A single tryptophan stands out in a largely polar site on the death domain of rat tumor necrosis factor receptor superfamily member 6 (Fas). The binder designed against it is an antibody Fv.

Target: NKYIWRTAEKMKICDAKKFARQHKIPESKIDEIEHNSPQDAAEQKIQLLQCWYQSHGKTGACQALIQGLRKANRCDIAEEIQAMV

Starting design: VH: EVQLQESGPSLVKPSQTLSLTCSVTGDLVASKSWSWIRKFPGNKLEYMGYINPLGFTFYHPSLKSRISITRDTSKNQHYLQLSSVTTEDTATYYCANLAGSYWGEGTLVTVSA VL: DIVLTQSPATLSVTPGDSVSLSCRASQSIDNVLHWYQQKSHESPRLLIKYASQSVSGIPSRFSGSGSGTDFTLSINSVETEDFGMYFCQQTEHLLRTFGGGTKLEIK

Modelled complex:
Amino acid sequence: NKYIWRTAEKMKICDAKKFARQHKIPESKIDEIEHNSPQDAAEQKIQLLQCWYQSHGKTGACQALIQGLRKANRCDIAEEIQAMV
Amino acid sequence: EVQLQESGPSLVKPSQTLSLTCSVTGDLVASKSWSWIRKFPGNKLEYMGYINPLGFTFYHPSLKSRISITRDTSKNQHYLQLSSVTTEDTATYYCANLAGSYWGEGTLVTVSA
Amino acid sequence: DIVLTQSPATLSVTPGDSVSLSCRASQSIDNVLHWYQQKSHESPRLLIKYASQSVSGIPSRFSGSGSGTDFTLSINSVETEDFGMYFCQQTEHLLRTFGGGTKLEIK
């Protein structure tokens, strides 16, 4: 999904973890992703967003992503993704 | 101990598809992210792309129309295909884990008529 | 599109010298820069990860420093086995990029 790649490109790792927690991704899953890709923030961000997308599904995913980015205090990224729609 | 080994042809004709296999032992291909990197004559390294545990891929933008990275988790292998090759694709090709802590030995692929 | 500029292109040293290799990024990559060594006919070998973190099995004479855009690999008391190519790589961005390399040679 191109929106996941563009979002991950702009996020800090702390933003991605905040996004994941806001969407009920358990801490155990976040820890698993960190263990599987230790210290690789770029890949951890990708896997956090992909884990969210797989649990959310296709319907309304882009708007949910934009909404979650706003809640994670990354309105700048949210507006960039909005402009791509 | 994680080990990676590239295999495939060492000579490919222009316009053909370059196909390489990376065989992995000591870890599960399905659980990690895996990269292809090439080194051109003149010691220039280019990151070609990777595949992650969810099966998603990222490709170098200049290669996007010609590259495919795939995997077969039952054989514990991942693959590079590069179509429509030219002599400018002559390079040593490496597979590696995404972290760069394990690399294959590399395989020289020459594209020549 | 992160360009990594390595300098010098070639560094000639006598075994026992201490040297510093530079890598400059075209924009901030925080500390997400890694250093590799590649000797003739070998695969790249990870020396330093995340600017300054040691890697198991790498001699302690290799160390790294820097953050943001300016990074340095230091080799304290170069040994004959250290001659070869050195590359920096950033992985902060999805398109992971390498520097052009520094050749460390004997003289």

The structures, and every gain, loss or lack of change reported here, are computed rather than measured. H: and L: mark the binder's heavy and light chains, and unprefixed residues are the target's. Numbering is sequential along each chain. Each round alters the working design, the best so far, and only improvements are kept.

Does H:L54Y leave binding unchanged?

No, predicted binding goes down. In CDR-H2, H:Leu54 rests against Gln50. With tyrosine, no reliable pose emerges, so the larger ring may be hard to accommodate in this design.

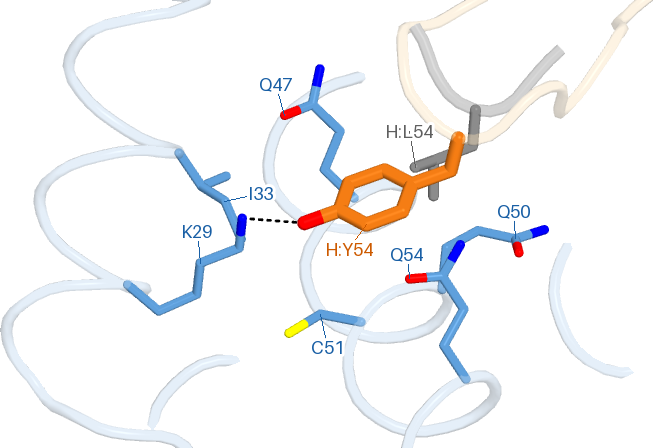
H:L54Y near Gln47, Gln50 and Cys51, with the old side chain gray, the new one orange and target residues blue. In every panel, a dashed line is a polar contact in that particular model; the description keeps to bonds found in a majority of the models.

Would H:N52K with H:P53Q make the antibody bind any differently?

Yes, it is predicted to bind more weakly. H:Asn52 hydrogen-bonds to Gln50, while H:Pro53 grazes Glu43 and Gln47. The variant cannot be placed with confidence. Losing either a short polar group or proline's rigidity could be responsible.

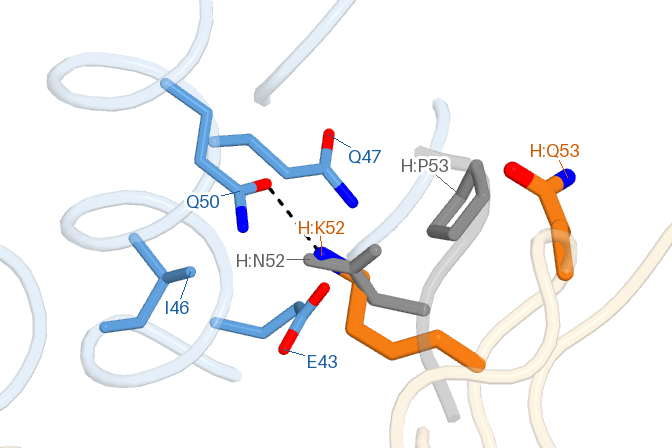
H:N52K and H:P53Q near Glu43, Gln47 and Gln50.

How would binding shift with L:Y50S?

It is predicted to stay about the same. In CDR-L2, L:Tyr50 lies against Gln39 and hydrogen-bonds to the backbone of Gln39 and Asp40. Serine only brushes Gln39, so those contacts seem dispensable at this stage. Tyrosine stays.

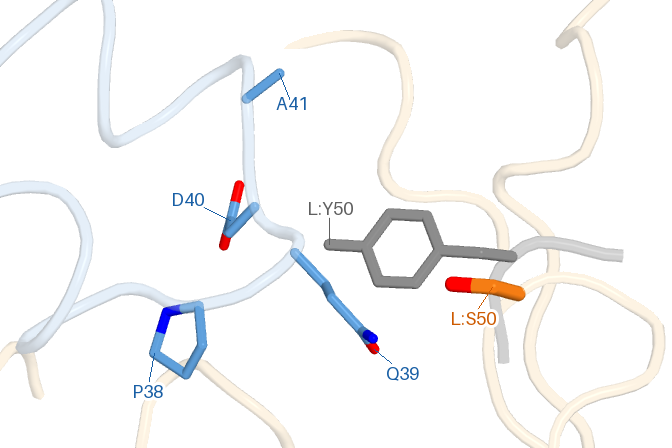
L:Y50S beside Gln39 and Asp40.

Is L:L94H beneficial, detrimental or neutral?

Beneficial in the prediction, and it enters the working design. In CDR-L3, leucine touches Trp5 and Ile46, whereas histidine finds no steady partner. Elsewhere, H:Phe56 gains contact with Gln54 and H:Ser33 loses its hydrogen bond to Glu43. These contacts do not explain the improvement.

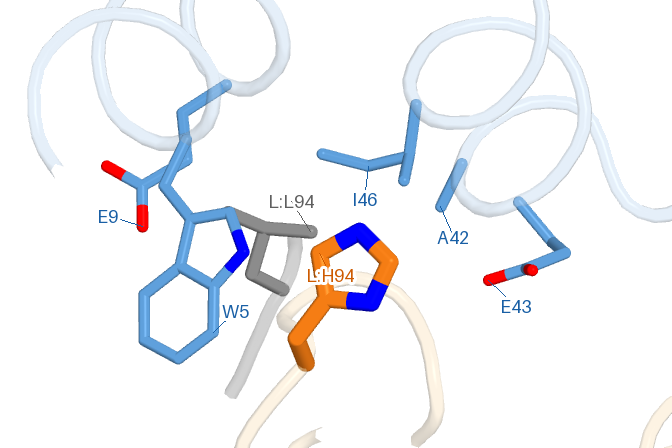
L:L94H near Trp5, Glu9 and Ile46.

Does H:S33P with H:A99G leave binding intact?

No, modelled binding is severely impaired. Proline exchanges serine's faint contacts with Glu43 and Gln47 for equally faint ones with Asn36 and Ser37. H:Gly99 makes a backbone hydrogen bond to Gln39, where alanine has no steady contact. The pose shifts, and H:Leu54 and H:Phe56 lose their hold on Gln54, which may outweigh the new bond.

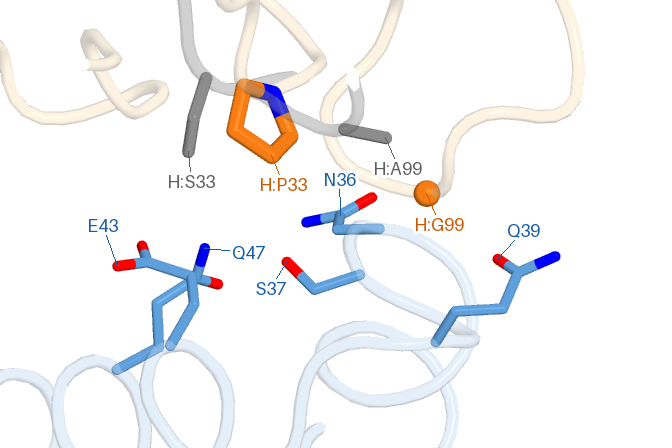
H:S33P and H:A99G near Asn36, Ser37, Gln39 and Glu43.

Is complex formation favoured or disfavoured by H:K32G with H:L54Y?

Strongly disfavoured, by prediction. H:Lys32 only skims Asn36, but H:Leu54 now nestles among Gln47, Gln50, Cys51 and Gln54, its backbone hydrogen-bonded to Gln54. The variant has no dependable pose, and this round cannot separate the two substitutions.

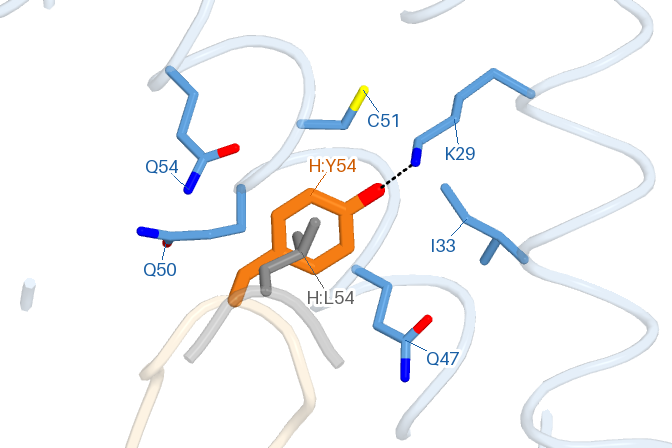
H:L54Y near Gln47, Gln50, Cys51 and Gln54.

Does H:L54Y alone leave binding unchanged in this working design?

No, computed binding falls sharply, again without a trustworthy pose. Tyrosine is therefore enough for a large loss even with H:Lys32 present, perhaps because its rigid ring cannot copy leucine's close fit in this arrangement.

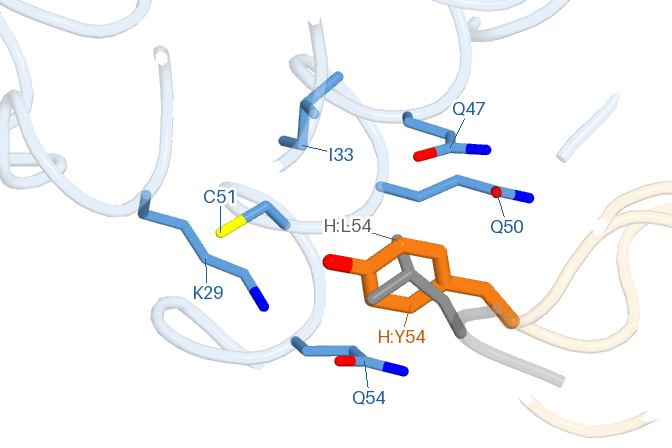
H:L54Y with Lys29, Ile33, Gln50 and Gln54.

Would H:G100K make the antibody bind any differently?

Yes, weaker binding is expected. In CDR-H3, glycine has no lasting contact, while lysine reaches Asn36 and Pro38. The binder shifts, losing hydrogen bonds from H:Asn52 to Glu43 and from the H:Leu54 backbone to Gln54. The added reach apparently fails to repay those losses.

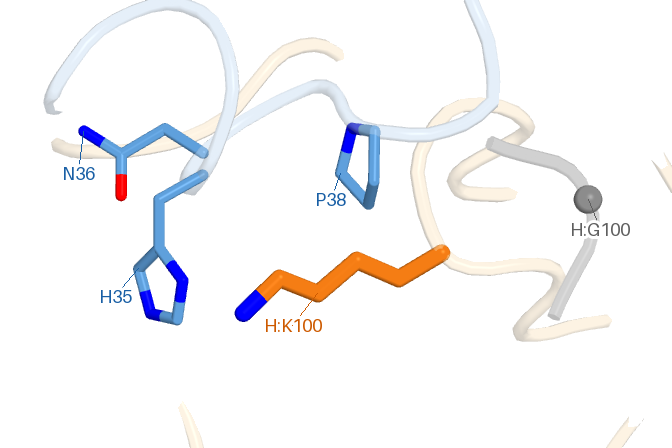
H:G100K near His35, Asn36 and Pro38, with the old binder laid onto the new pose.

How would binding shift with H:S33P, H:A99G and H:G100K together?

It is predicted to strengthen, and all three are kept. These positions go from little or no contact to H:Pro33 resting on Glu43, H:Gly99 bonding backbone to backbone with Gln39, and H:Lys100 lying along Asn36 and Pro38. The pose moves, giving up CDR-H2 contacts with Gln54 while L:Asp30 gains a salt bridge to Lys12. Substitutions that hurt in separate rounds help together, possibly by supporting the same new pose.

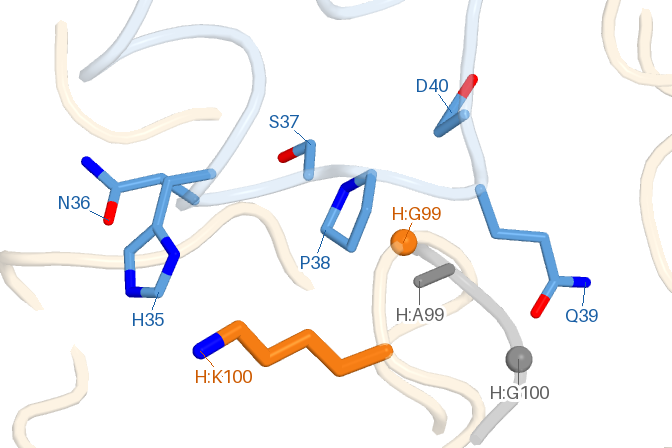
H:G100K and H:A99G near Asn36, Pro38 and Gln39, with the old binder laid onto the new pose.

Is H:P33R beneficial, detrimental or neutral?

Highly detrimental in the prediction. Proline in CDR-H1 sits against Glu43, and although arginine could in principle pair with that acid, no convincing pose results. The space probably suits a compact residue.

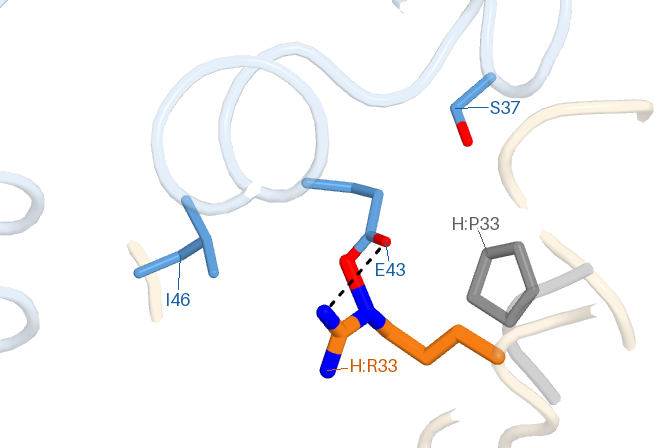
H:P33R near Ser37, Glu43 and Ile46.

Does L:D30E leave binding intact?

Yes, predicted binding is essentially untouched. Both acids in CDR-L1 lie against Lys12 and form a salt bridge with it, suggesting that the flexible lysine accommodates either length. Aspartate stays.

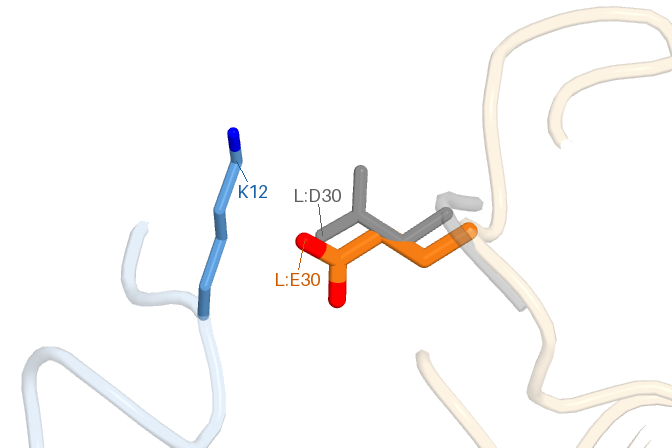
L:D30E beside Lys12.

Is complex formation favoured or disfavoured by H:L98I?

Favoured, as modelled, and isoleucine is kept. Both isomers make only glancing contact with Gln39 and Asp40. Elsewhere, L:Glu92 gains contact with Lys12 and a hydrogen bond to the Ile13 backbone, while H:Asn52 loses its bond to Gln50. Branching nearer the backbone may adjust the loop, but local contacts leave the gain unexplained.

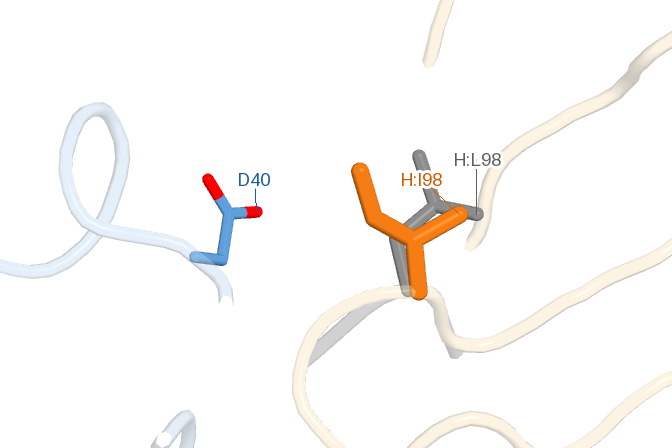
H:L98I beside Asp40.

Does H:Y50N with L:H93F leave binding unchanged?

No, predicted binding goes up, and both join the working design. Asparagine preserves tyrosine's hydrogen bond to Glu43 with less bulk. Phenylalanine settles against Glu9, which histidine only brushes. CDR-H1 gains contacts with Asn36 and H:Asn52 regains Gln50, though L:Glu92 releases Lys12 and Ile13. Neither substitution can be credited alone.

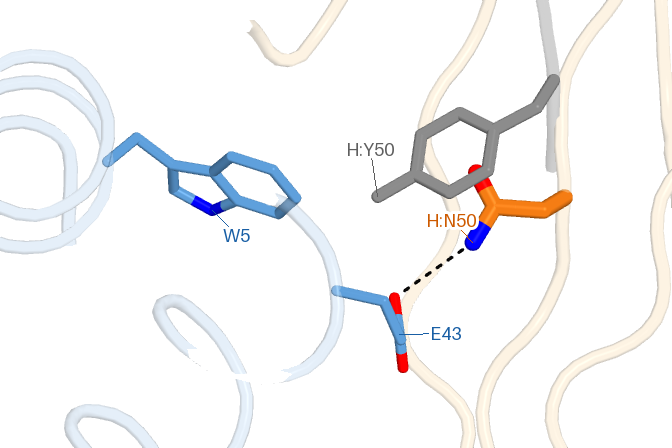
H:Y50N near Trp5 and Glu43.

Would H:S31N with L:Y50V make the antibody bind any differently?

Yes, it is expected to bind more weakly. The backbone hydrogen bond from H:Ser31 to Asn36 disappears. L:Tyr50 covers Pro38 and Gln39 and bonds to the Pro38 backbone, whereas valine, short and without a hydroxyl, scarcely reaches Pro38. Either loss could matter, and the earlier tolerance of L:Y50S cautions against blaming valine alone.

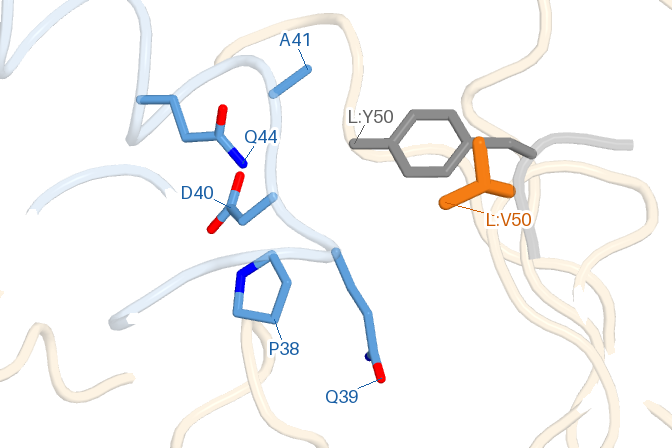
L:Y50V near Pro38 and Gln39.

How would binding shift if the present working design took on H:L54Y?

Predicted binding would hardly move. Leucine now contacts only Gln50, while tyrosine also reaches Gln47 and Cys51. The changed pose may leave room for a ring that earlier designs reject, but the extra contacts bring no clear benefit. Leucine stays.

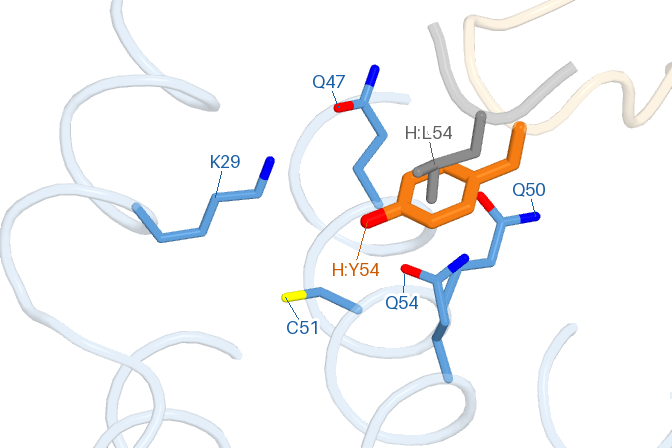
H:L54Y beside Gln47, Gln50 and Cys51.

Is L:T91L beneficial, detrimental or neutral?

Neutral in the prediction, so threonine remains. Leucine trades a hydrogen bond to the Gln39 backbone for packing against that residue. Contact with Asp40 and backbone-to-backbone bonds with Ala41 and Ala42 survive, suggesting that the main chain does much of the work here.

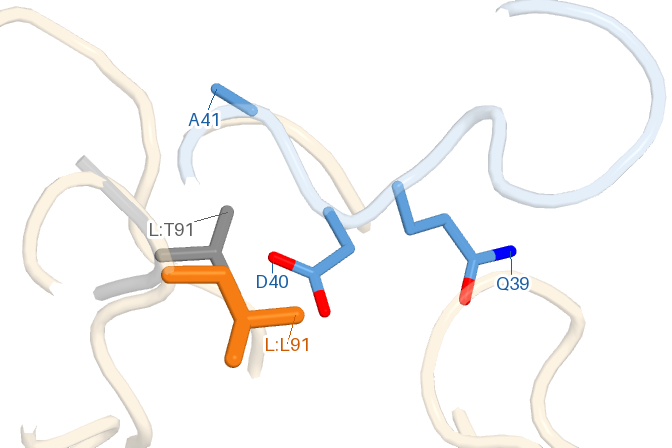
L:T91L near Gln39, Asp40 and Ala41.

Does H:F56I leave binding intact?

No, it impairs modelled binding. Phenylalanine lies against Gln50, while isoleucine merely grazes Trp5, Ile46 and Gln50. Despite new light-chain contacts, CDR-H1 loses Asn36 and H:Asn52 loses its bond to Gln50. The broad ring may help seat the heavy chain.

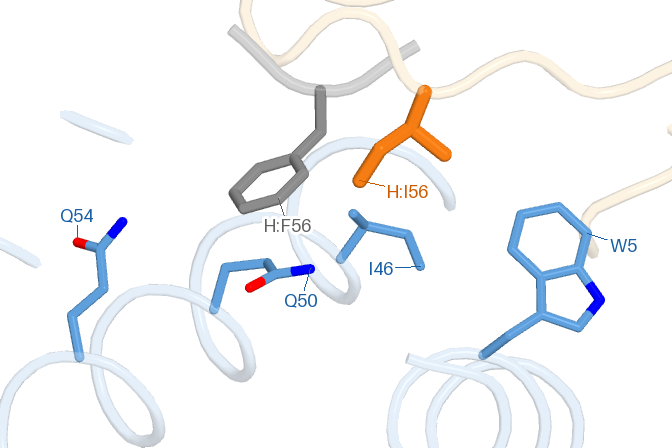
H:F56I near Trp5, Ile46 and Gln50.

Which design is best overall?

It carries H:S33P, H:Y50N, H:L98I, H:A99G, H:G100K, L:H93F and L:L94H. It is predicted to bind far better than the start, with a confidently modelled interface.

Final design: VH: EVQLQESGPSLVKPSQTLSLTCSVTGDLVASKPWSWIRKFPGNKLEYMGNINPLGFTFYHPSLKSRISITRDTSKNQHYLQLSSVTTEDTATYYCANIGKSYWGEGTLVTVSA VL: DIVLTQSPATLSVTPGDSVSLSCRASQSIDNVLHWYQQKSHESPRLLIKYASQSVSGIPSRFSGSGSGTDFTLSINSVETEDFGMYFCQQTEFHLRTFGGGTKLEIK

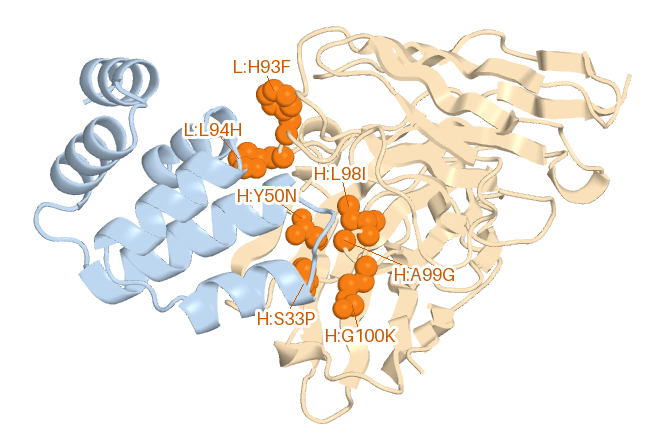
The final complex, with the target pale blue, the binder pale orange and side chains that differ from the start as orange spheres.

What does this target want from a binder?

The predictions favour a close hold on the stretch from Asn36 to Ala42, much of it through backbone hydrogen bonds from H:Ser31, H:Ile98, H:Gly99 and L:Thr91, with L:Tyr50 covering Pro38 and Gln39. Compact H:Pro33, tiny H:Gly99 and long H:Lys100 are favoured as a set.

Around that stretch, they favour matched polar partners: H:Asn50 and H:Asn52 donating hydrogen bonds to Glu43, L:Arg96 pairing with Asp40 and Glu43, and the acids L:Asp30 and L:Glu92 meeting Lys12 and Lys45. Rings cover the helices, with H:Phe56 on Gln50, L:Phe93 on Glu9, and H:Phe58 and, in the final complex, L:His94 on Trp5.

The predictions argue against arginine in place of H:Pro33, isoleucine in place of H:Phe56, and the paired replacements tried at H:Asn52 and H:Pro53 or at H:Ser31 and L:Tyr50. H:Leu54 is safer than tyrosine, which is neutral at best even when it touches more of the target.